User: How does this 66-residue minibinder sit on its target, a gammaproteobacterial phosphoheptose isomerase?

Starting design: MTADEGLLAAIESVRAAGNELTAEDLDFVRRLVRFLKRWGHDEPDYIRRVVRNRLLRSVAERARRQ

Target: MTDEHYDRTAASFHRRIETIANAVDSMAPGLAAATSLLAQAILDDRKVLVCACGRDATLGAHVAATLRTPLESGPPLPAIALCSDSAEGDTQLWRDLRTLSRDGDILLCIDSSSGAAIAQKFIQFAGTRNLVTVAMSENLEVNGGSCIEIHTADADQRSELALMASHCLREHLKQLLVGE

Modelled complex:
């Protein structure tokens, strides 16, 4: 009995290890581009608007908090979460985006869904406000922005990869801005 | 000592070592120090270290491309 429970646990972690290892090639280019875009915006006195809907909403809040939580001697990064439990974003989300966004701000959206429907809405909104979009989603074309491309069928693992990407982004930004 | 003095000391140190700095390098580090001061990371020795390291990285990156 205990050996069977251990084996199930080990298999679960083994699947995650494989997913993480397979994700590097798809995620690394977008992470590098996102790092440069965020650094440029931050140095221009702009901010990061972390946007997520539905099941991604709590992850969006965590990502914004991660960016504000400095690594060792690094600075906090100016990020705020604009998230909604509504899958399509409620009225408050879109009002807050209109009210708080400024030309040149980063819209960092997280969309773990197939088809990335809400990420496409955020990209469309960003176009109306001259925002720079960074998407954590399946592959999308983001003119003037970046897609940190997440490839896995398991929605839980897509969320895990997005979390890892956010920590990696914070590490890259610290290195770029203040170094070691 | 002020954060601006730390910035100037870092620039002088890198130049004294024989490195050539571009207008883009100087613009970047001035904006970086403005950002750090806004968020309270403005201790002069910290500023000097961070700016020096940023400038030396820029010099090294140019040398690799040549």
């Amino acid at each position: 009995m205990t050996d069977e429970h251990y084996d199930r646990t080990a298999a679960s972690f083994h699947r995650r290890i494989e997913t993480i290892a397979n994700a590097v090639d798809s995620m690394a280019p977008g992470l590098a581009a996102a790092t440069s875009l965020l650094a440029q915006a931050i140095l221009d006195d702009r901010k990061v608007l972390v946007c997520a809907c539905g099941r991604d909403a709590t992850l969006g809040a965590h990502v914004a908090a991660t960016l504000r939580t400095p690594l060792e001697s690094g600075p906090p990064l100016p990020a705020i979460a604009l998230c909604s439990d509504s899958a399509e974003g409620d009225t408050q989300l879109w009002r807050d985006l209109r009210t708080l966004s400024r030309d040149g701000d980063i819209l960092l959206c997280i969309d773990s869904s197939s088809g990335a429907a809400i990420a496409q809405k955020f990209i469309q909104f960003a176009g109306t406000r001259n925002l720079v979009t960074v998407a954590m989603s399946e592959n999308l074309e983001v003119n003037g922005g970046s897609c940190i491309e997440i490839h896995t069928a398991d929605a839980d693992q897509r969320s895990e990869l997005a979390l890892m990407a956010s920590h990696c982004l914070r590490e890259h930004l610290k290195q770029l801005l203040v170094g070691e | 000592m002020t954060a601006d003095e730390g910035l100037l000391a870092a620039i002088e140190s890198v130049r004294a070592a024989g490195n050539e700095l571009t207008a883009e390098d100087l613009d970047f580090v001035r904006r970086l120090v403005r950002f750090l001061k806004r968020w309270g990371h403005d201790e002069p020795d910290y500023i000097r270290r961070v700016v020096r390291n940023r400038l030396l990285r820029s010099v090294a990156e140019r040398a690799r491309r040549q």

Reply: All structures and outcomes here are computed predictions, not measurements. The binder's second helix lays Phe28, Leu32 and Phe35 around target Leu43, while its arginines pair with target Asp44 and Asp45. The following loop meets target Pro75 and Pro76, and the third helix reaches target Ser73, Leu176 and Val178. Each change is made on the baseline, the best design so far.

User: Binder Arg57, in the third helix, grazes target Gln175 and Gly179. What is the verdict on R57Y: tighter, looser or the same binding?

Reply: Looser, as predicted. Tyrosine finds no lasting contact, perhaps lacking arginine's flexible reach.

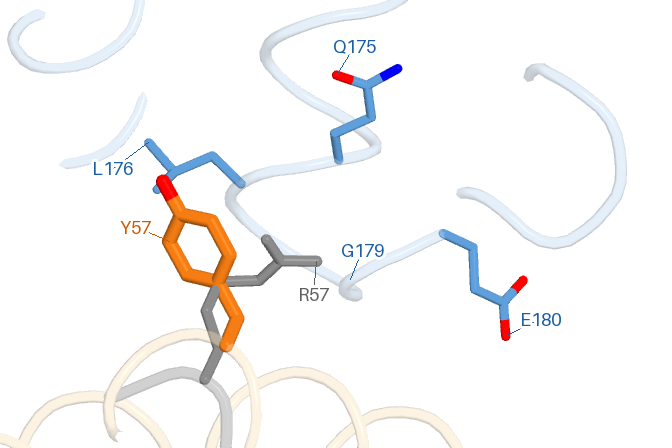
R57Y, old side chain gray and new orange, with target Gln175, Leu176, Gly179 and Glu180 in blue. Dashes in these pictures mark polar contacts in a single prediction; the text follows the consensus of the predictions, so the two can differ.

User: Binder Arg31 contacts target Leu43 and Asp44, His41 the two prolines, and Val50 target Val178. Would R31Y, H41Y and V50G together compromise the hold?

Reply: Yes, severely, the prediction says. No reliable pose emerges. Losing a salt bridge and putting glycine in a helix may both contribute.

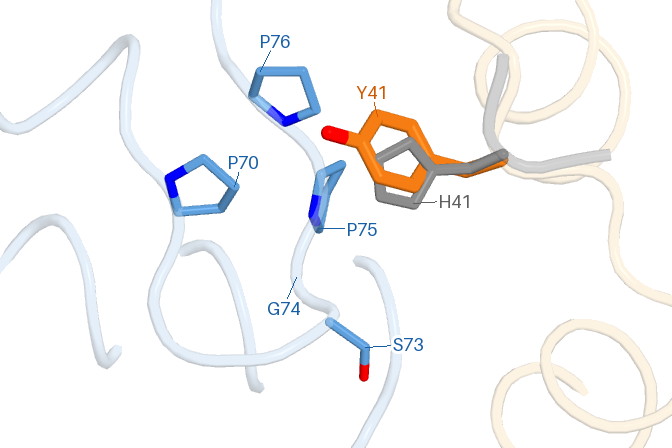
H41Y with target Pro70 and Ser73 through Pro76.

User: Binder Leu32 touches target Leu43 and Leu177, Arg34 bonds to target Leu43 and Asp45, and Tyr46 to target Ser73. Do L32Q, R34F and Y46F improve affinity?

Reply: No, predicted affinity is far poorer, and placement is uncertain. Hydrophobic packing and polar bonds are altered together, so no single change takes the blame.

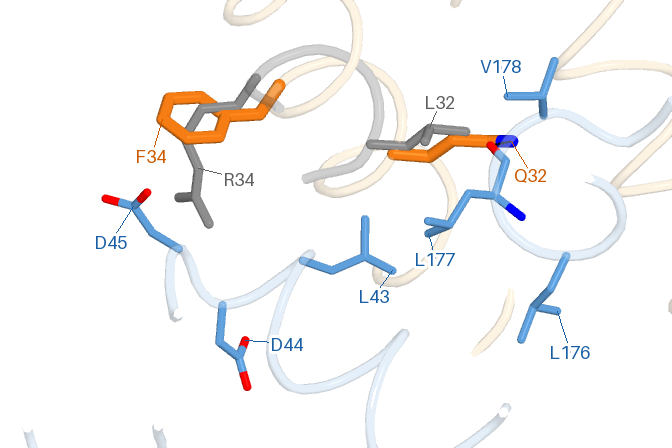
L32Q and R34F with target Leu43, Asp45 and Leu177.

User: Third-helix Arg54 hydrogen-bonds to the backbone of target Leu176. Is binding tighter, looser or the same with R54F?

Reply: Looser, by prediction. Phenylalanine makes no stable contact and cannot donate that bond, which probably explains the loss.

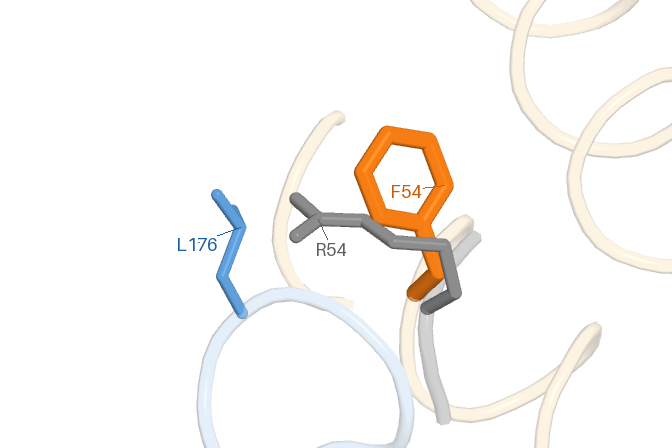
R54F with target Leu176.

User: His41, in the binder's loop, rests against target Pro75 and Pro76. Would H41F compromise the hold?

Reply: Unlikely; the modelled hold tightens, and this design becomes the baseline. Phe41 lies against target Gly74 and Pro75, where a nonpolar ring plausibly fits better. Binder Trp39 also gains target Pro75, while Arg31 and Arg57 gain hydrogen bonds to target Gln40 and Gly179, respectively.

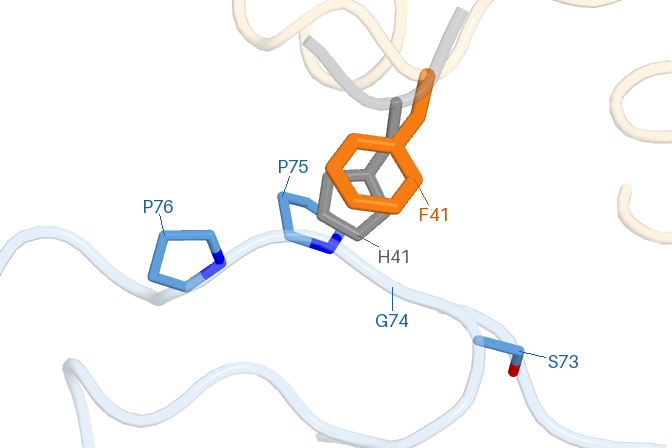
H41F with target Ser73 through Pro76.

User: In the third helix, Tyr46 touches target Ser73, Val50 target Val178, and Asn53 target Glu180. Do Y46Q, V50I and N53S give better affinity than the baseline has?

Reply: No, poorer predicted affinity. Ile50 keeps its partner, but Gln46 has none and Ser53 only brushes target Gly179. Binder Leu36 loses its packing, and Arg57 loses backbone bonds. The missing tyrosine ring may contribute.

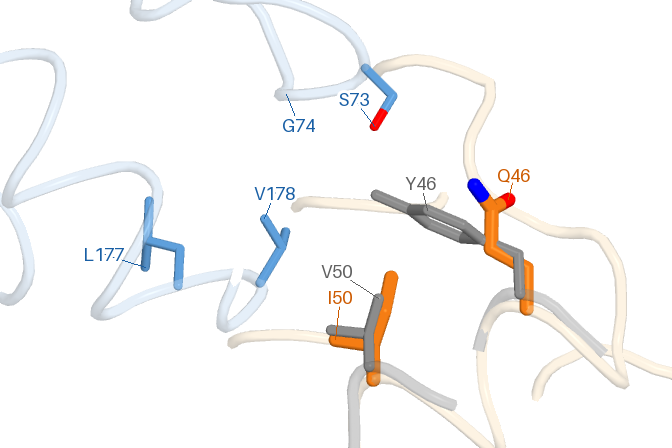
V50I and Y46Q with target Ser73, Gly74, Leu177 and Val178.

User: Binder Arg57 now hydrogen-bonds to the backbone of target Gln175, Gly179 and Glu180. What is the verdict on R57Y on this baseline?

Reply: Far looser in the prediction. Tyrosine leans on target Leu176, but apparently cannot replace a guanidinium group that bonds in several directions.

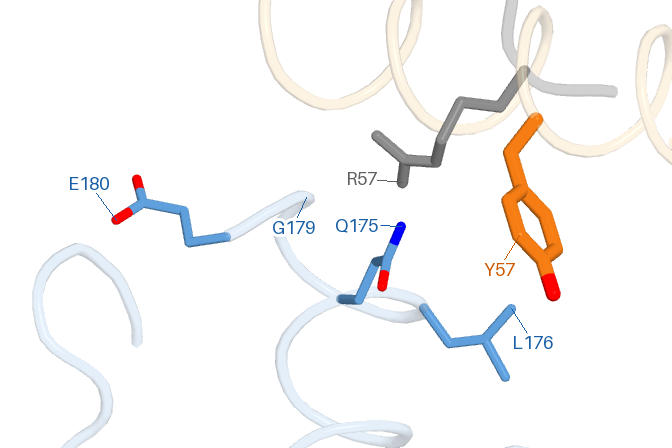
R57Y with target Gln175, Leu176, Gly179 and Glu180.

User: Binder Arg31 engages target Gln40, Leu43 and Asp44, while Tyr46 and Asn53 meet target Ser73 and Glu180. Would R31N, Y46P and N53F compromise the hold?

Reply: Yes, a large loss is expected, with no dependable pose. Asparagine cannot keep the salt bridge and proline may distort the helix, though neither effect is isolated.

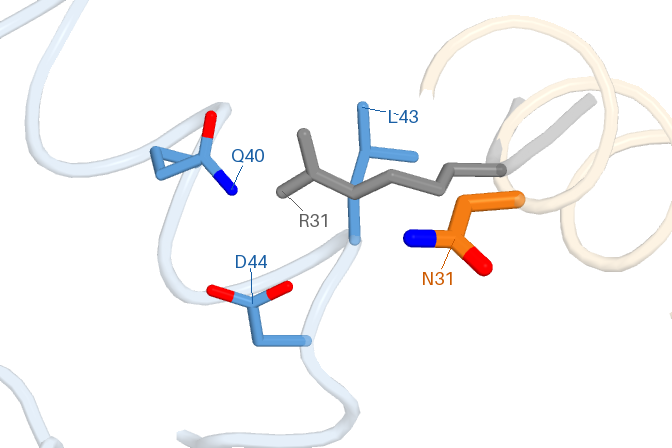
R31N with target Gln40, Leu43 and Asp44.

User: Binder Tyr46 rests on target Ser73 and bonds to its backbone. Does Y46L alone improve affinity?

Reply: No, computed affinity is far poorer, and the binder cannot be placed with confidence. Leucine has neither a flat ring nor a polar group, and this target loop may need both.

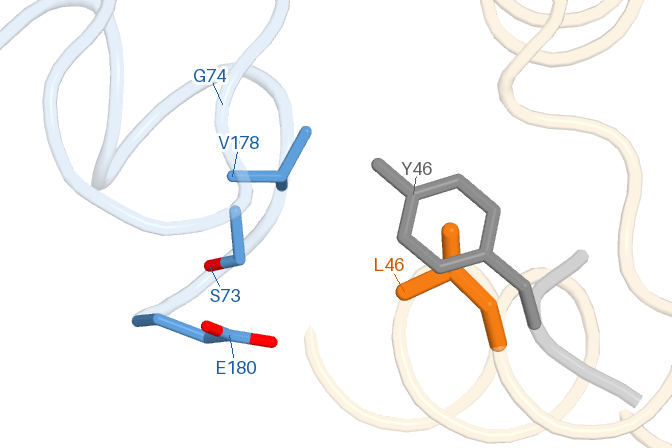
Y46L with target Ser73, Gly74, Val178 and Glu180.

User: Binder Phe41 covers target Gly74 and Pro75. Does F41I bind tighter, looser or the same?

Reply: Looser, as modelled. Ile41 keeps only target Pro75. Binder Arg31, Trp39 and Tyr46 each lose a contact, although Arg34 regains its salt bridge to target Asp45. A branched side chain probably covers this loop less well than a ring.

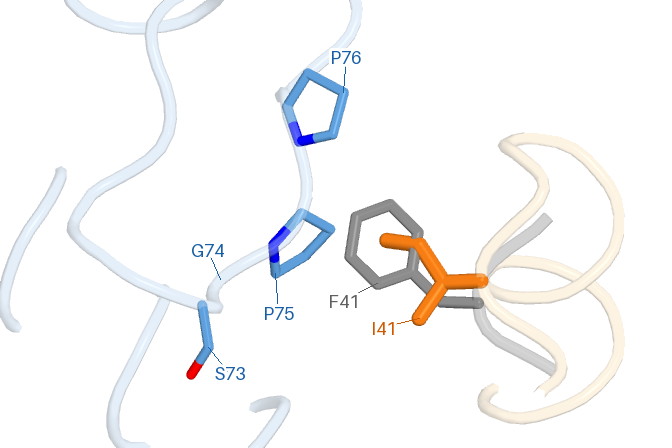
F41I with target Ser73 through Pro76.

User: Second-helix Leu32 sits against target Leu177. Would L32M compromise the hold?

Reply: Yes, the predicted hold weakens greatly. Methionine touches target Leu177 and Val178, but binder Tyr46 loses packing, and Arg54 and Arg57 lose backbone bonds. The longer side chain may nudge the third helix out of position.

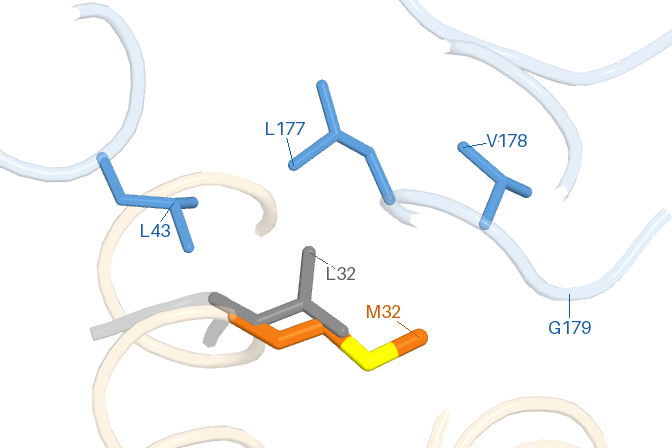
L32M with target Leu43, Leu177, Val178 and Gly179.

User: On the same helix, Phe35 contacts target Ile42, Leu43 and Pro75. Does F35R give better affinity?

Reply: No, much poorer predicted affinity. Arg35 bonds to the backbone of target Ile42 and pairs with target Asp45, and binder Phe41 gains packing, but Arg31, Arg34 and Arg57 lose hydrogen bonds. New polar contacts seem a poor trade for covering a hydrophobic patch.

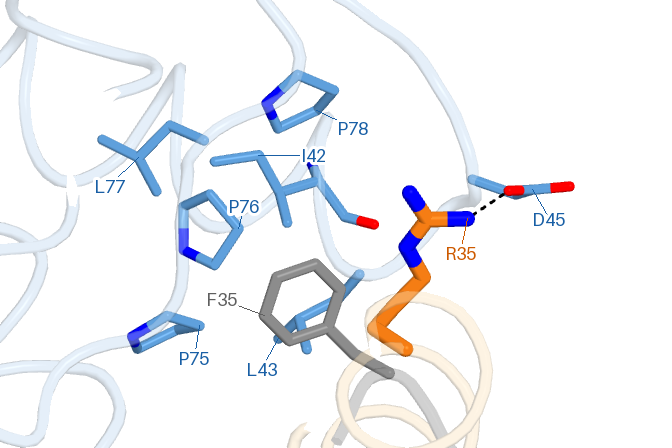
F35R with target Ile42, Leu43, Asp45 and Pro75.

User: Starting from those same Phe35 contacts, what is the verdict on F35W?

Reply: Tighter predicted binding, making this the baseline. Trp35 keeps target Ile42, Leu43 and Pro75 and adds Leu77 and Leu177, though binder Val50 slips off target Val178. The larger ring likely fills the patch more completely.

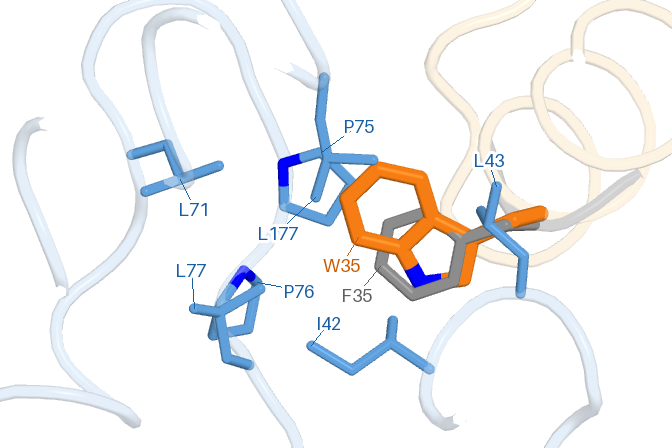
F35W with target Ile42, Leu43, Pro75, Leu77 and Leu177.

User: In the second helix, Asp25 and Val33 have no regular target partner, while Trp39 touches target Pro75 and Pro76. Would D25E, V33F and W39Q compromise the hold?

Reply: Unlikely; the hold is predicted to tighten, and all three join the baseline. Glu25 and Phe33 still lack partners, and Gln39 keeps only target Pro75. Binder Val50 regains target Val178, while Arg34 and Phe41 each lose a contact. These contacts do not explain the gain.

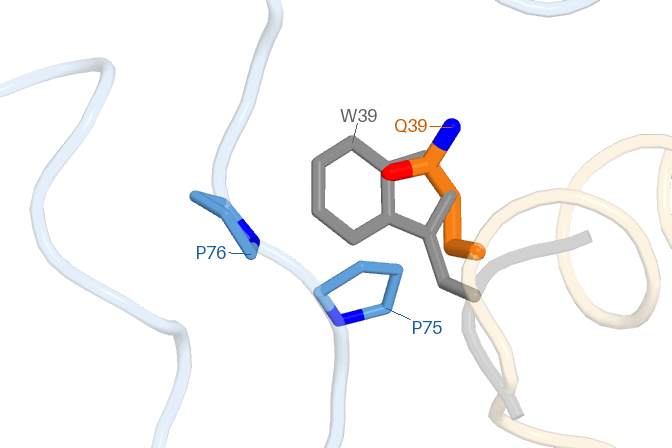
W39Q with target Pro75 and Pro76.

User: Binder Arg31 engages target Gln40, Leu43 and Asp44; Phe41, target Gly74 and Pro75; and Arg57, target Gln175 and Gly179. Do R31F, F41D and R57Q improve affinity?

Reply: No, expected affinity is far poorer, with no trustworthy pose. Removing two positive charges and adding a negative one probably suits this acidic site badly, as may losing the loop's ring.

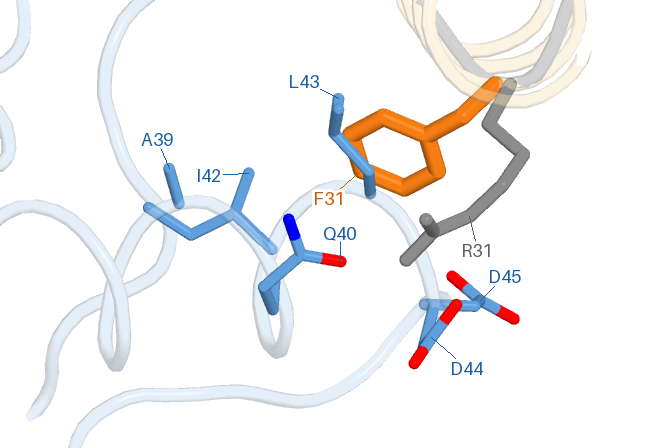
R31F, laid onto the earlier design's pose, with target Gln40, Leu43 and Asp44.

User: Binder Tyr46 still packs against and bonds to target Ser73. Is Y46H tighter, looser or the same?

Reply: Looser, by prediction. Histidine keeps both interactions, but binder Leu36 loses target Pro75 and Arg57 loses target Gly179. The smaller ring may subtly shift how the binder sits.

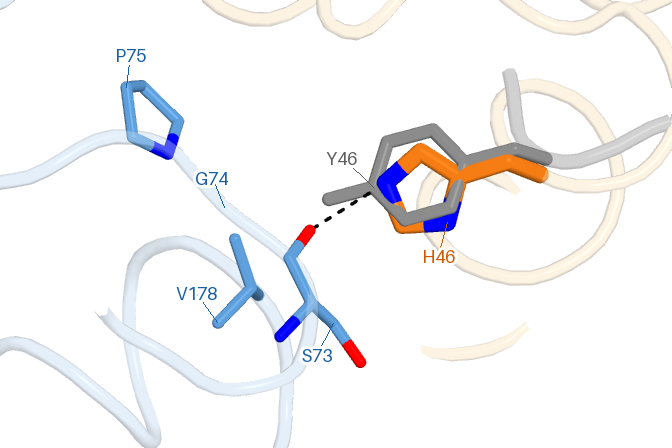
Y46H with target Ser73, Gly74, Pro75 and Val178.

User: Which design is best overall?

Reply: The one carrying H41F, F35W, D25E, V33F and W39Q. It is predicted to bind far better than the start, with a confidently modelled interface.

Final design: MTADEGLLAAIESVRAAGNELTAEELDFVRRLFRWLKRQGFDEPDYIRRVVRNRLLRSVAERARRQ

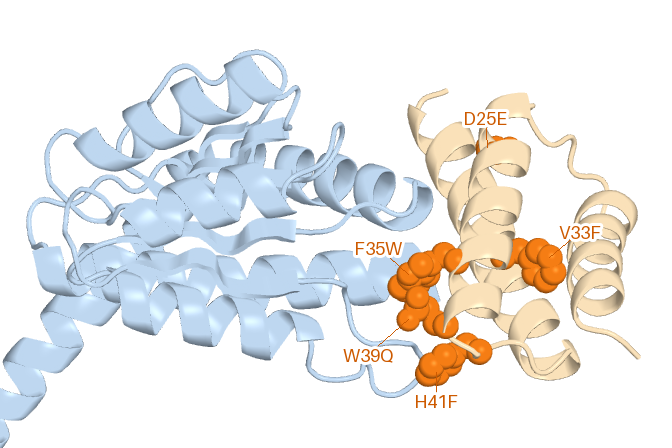
The final complex, target pale blue and binder pale orange, with side chains that differ from the start as orange spheres.

User: What does this target want from a binder?

Reply: The predictions favor a hydrophobic center, with binder Phe28, Leu32 and Trp35 around target Leu43 and its neighboring leucines. Position 35 does best with a large aromatic, and position 32 with leucine over methionine. Along the target's Ser73 to Pro75 loop, they favor rings: nonpolar Phe41 and hydrogen-bonding Tyr46.

Around that center, they favor arginines. Binder Arg31, Arg38 and Arg49 pair with target Asp44, Asp45 and Glu180, respectively, though none is tested alone. Binder Arg54 and Arg57 bond to the backbone at the target's C-terminal end.

They disfavor aromatics at binder positions 54 and 57, branched aliphatics at 41 and 46, and arginine at 35. Even a change that keeps or adds local contacts can lower predicted affinity, so check what it costs across the rest of the interface.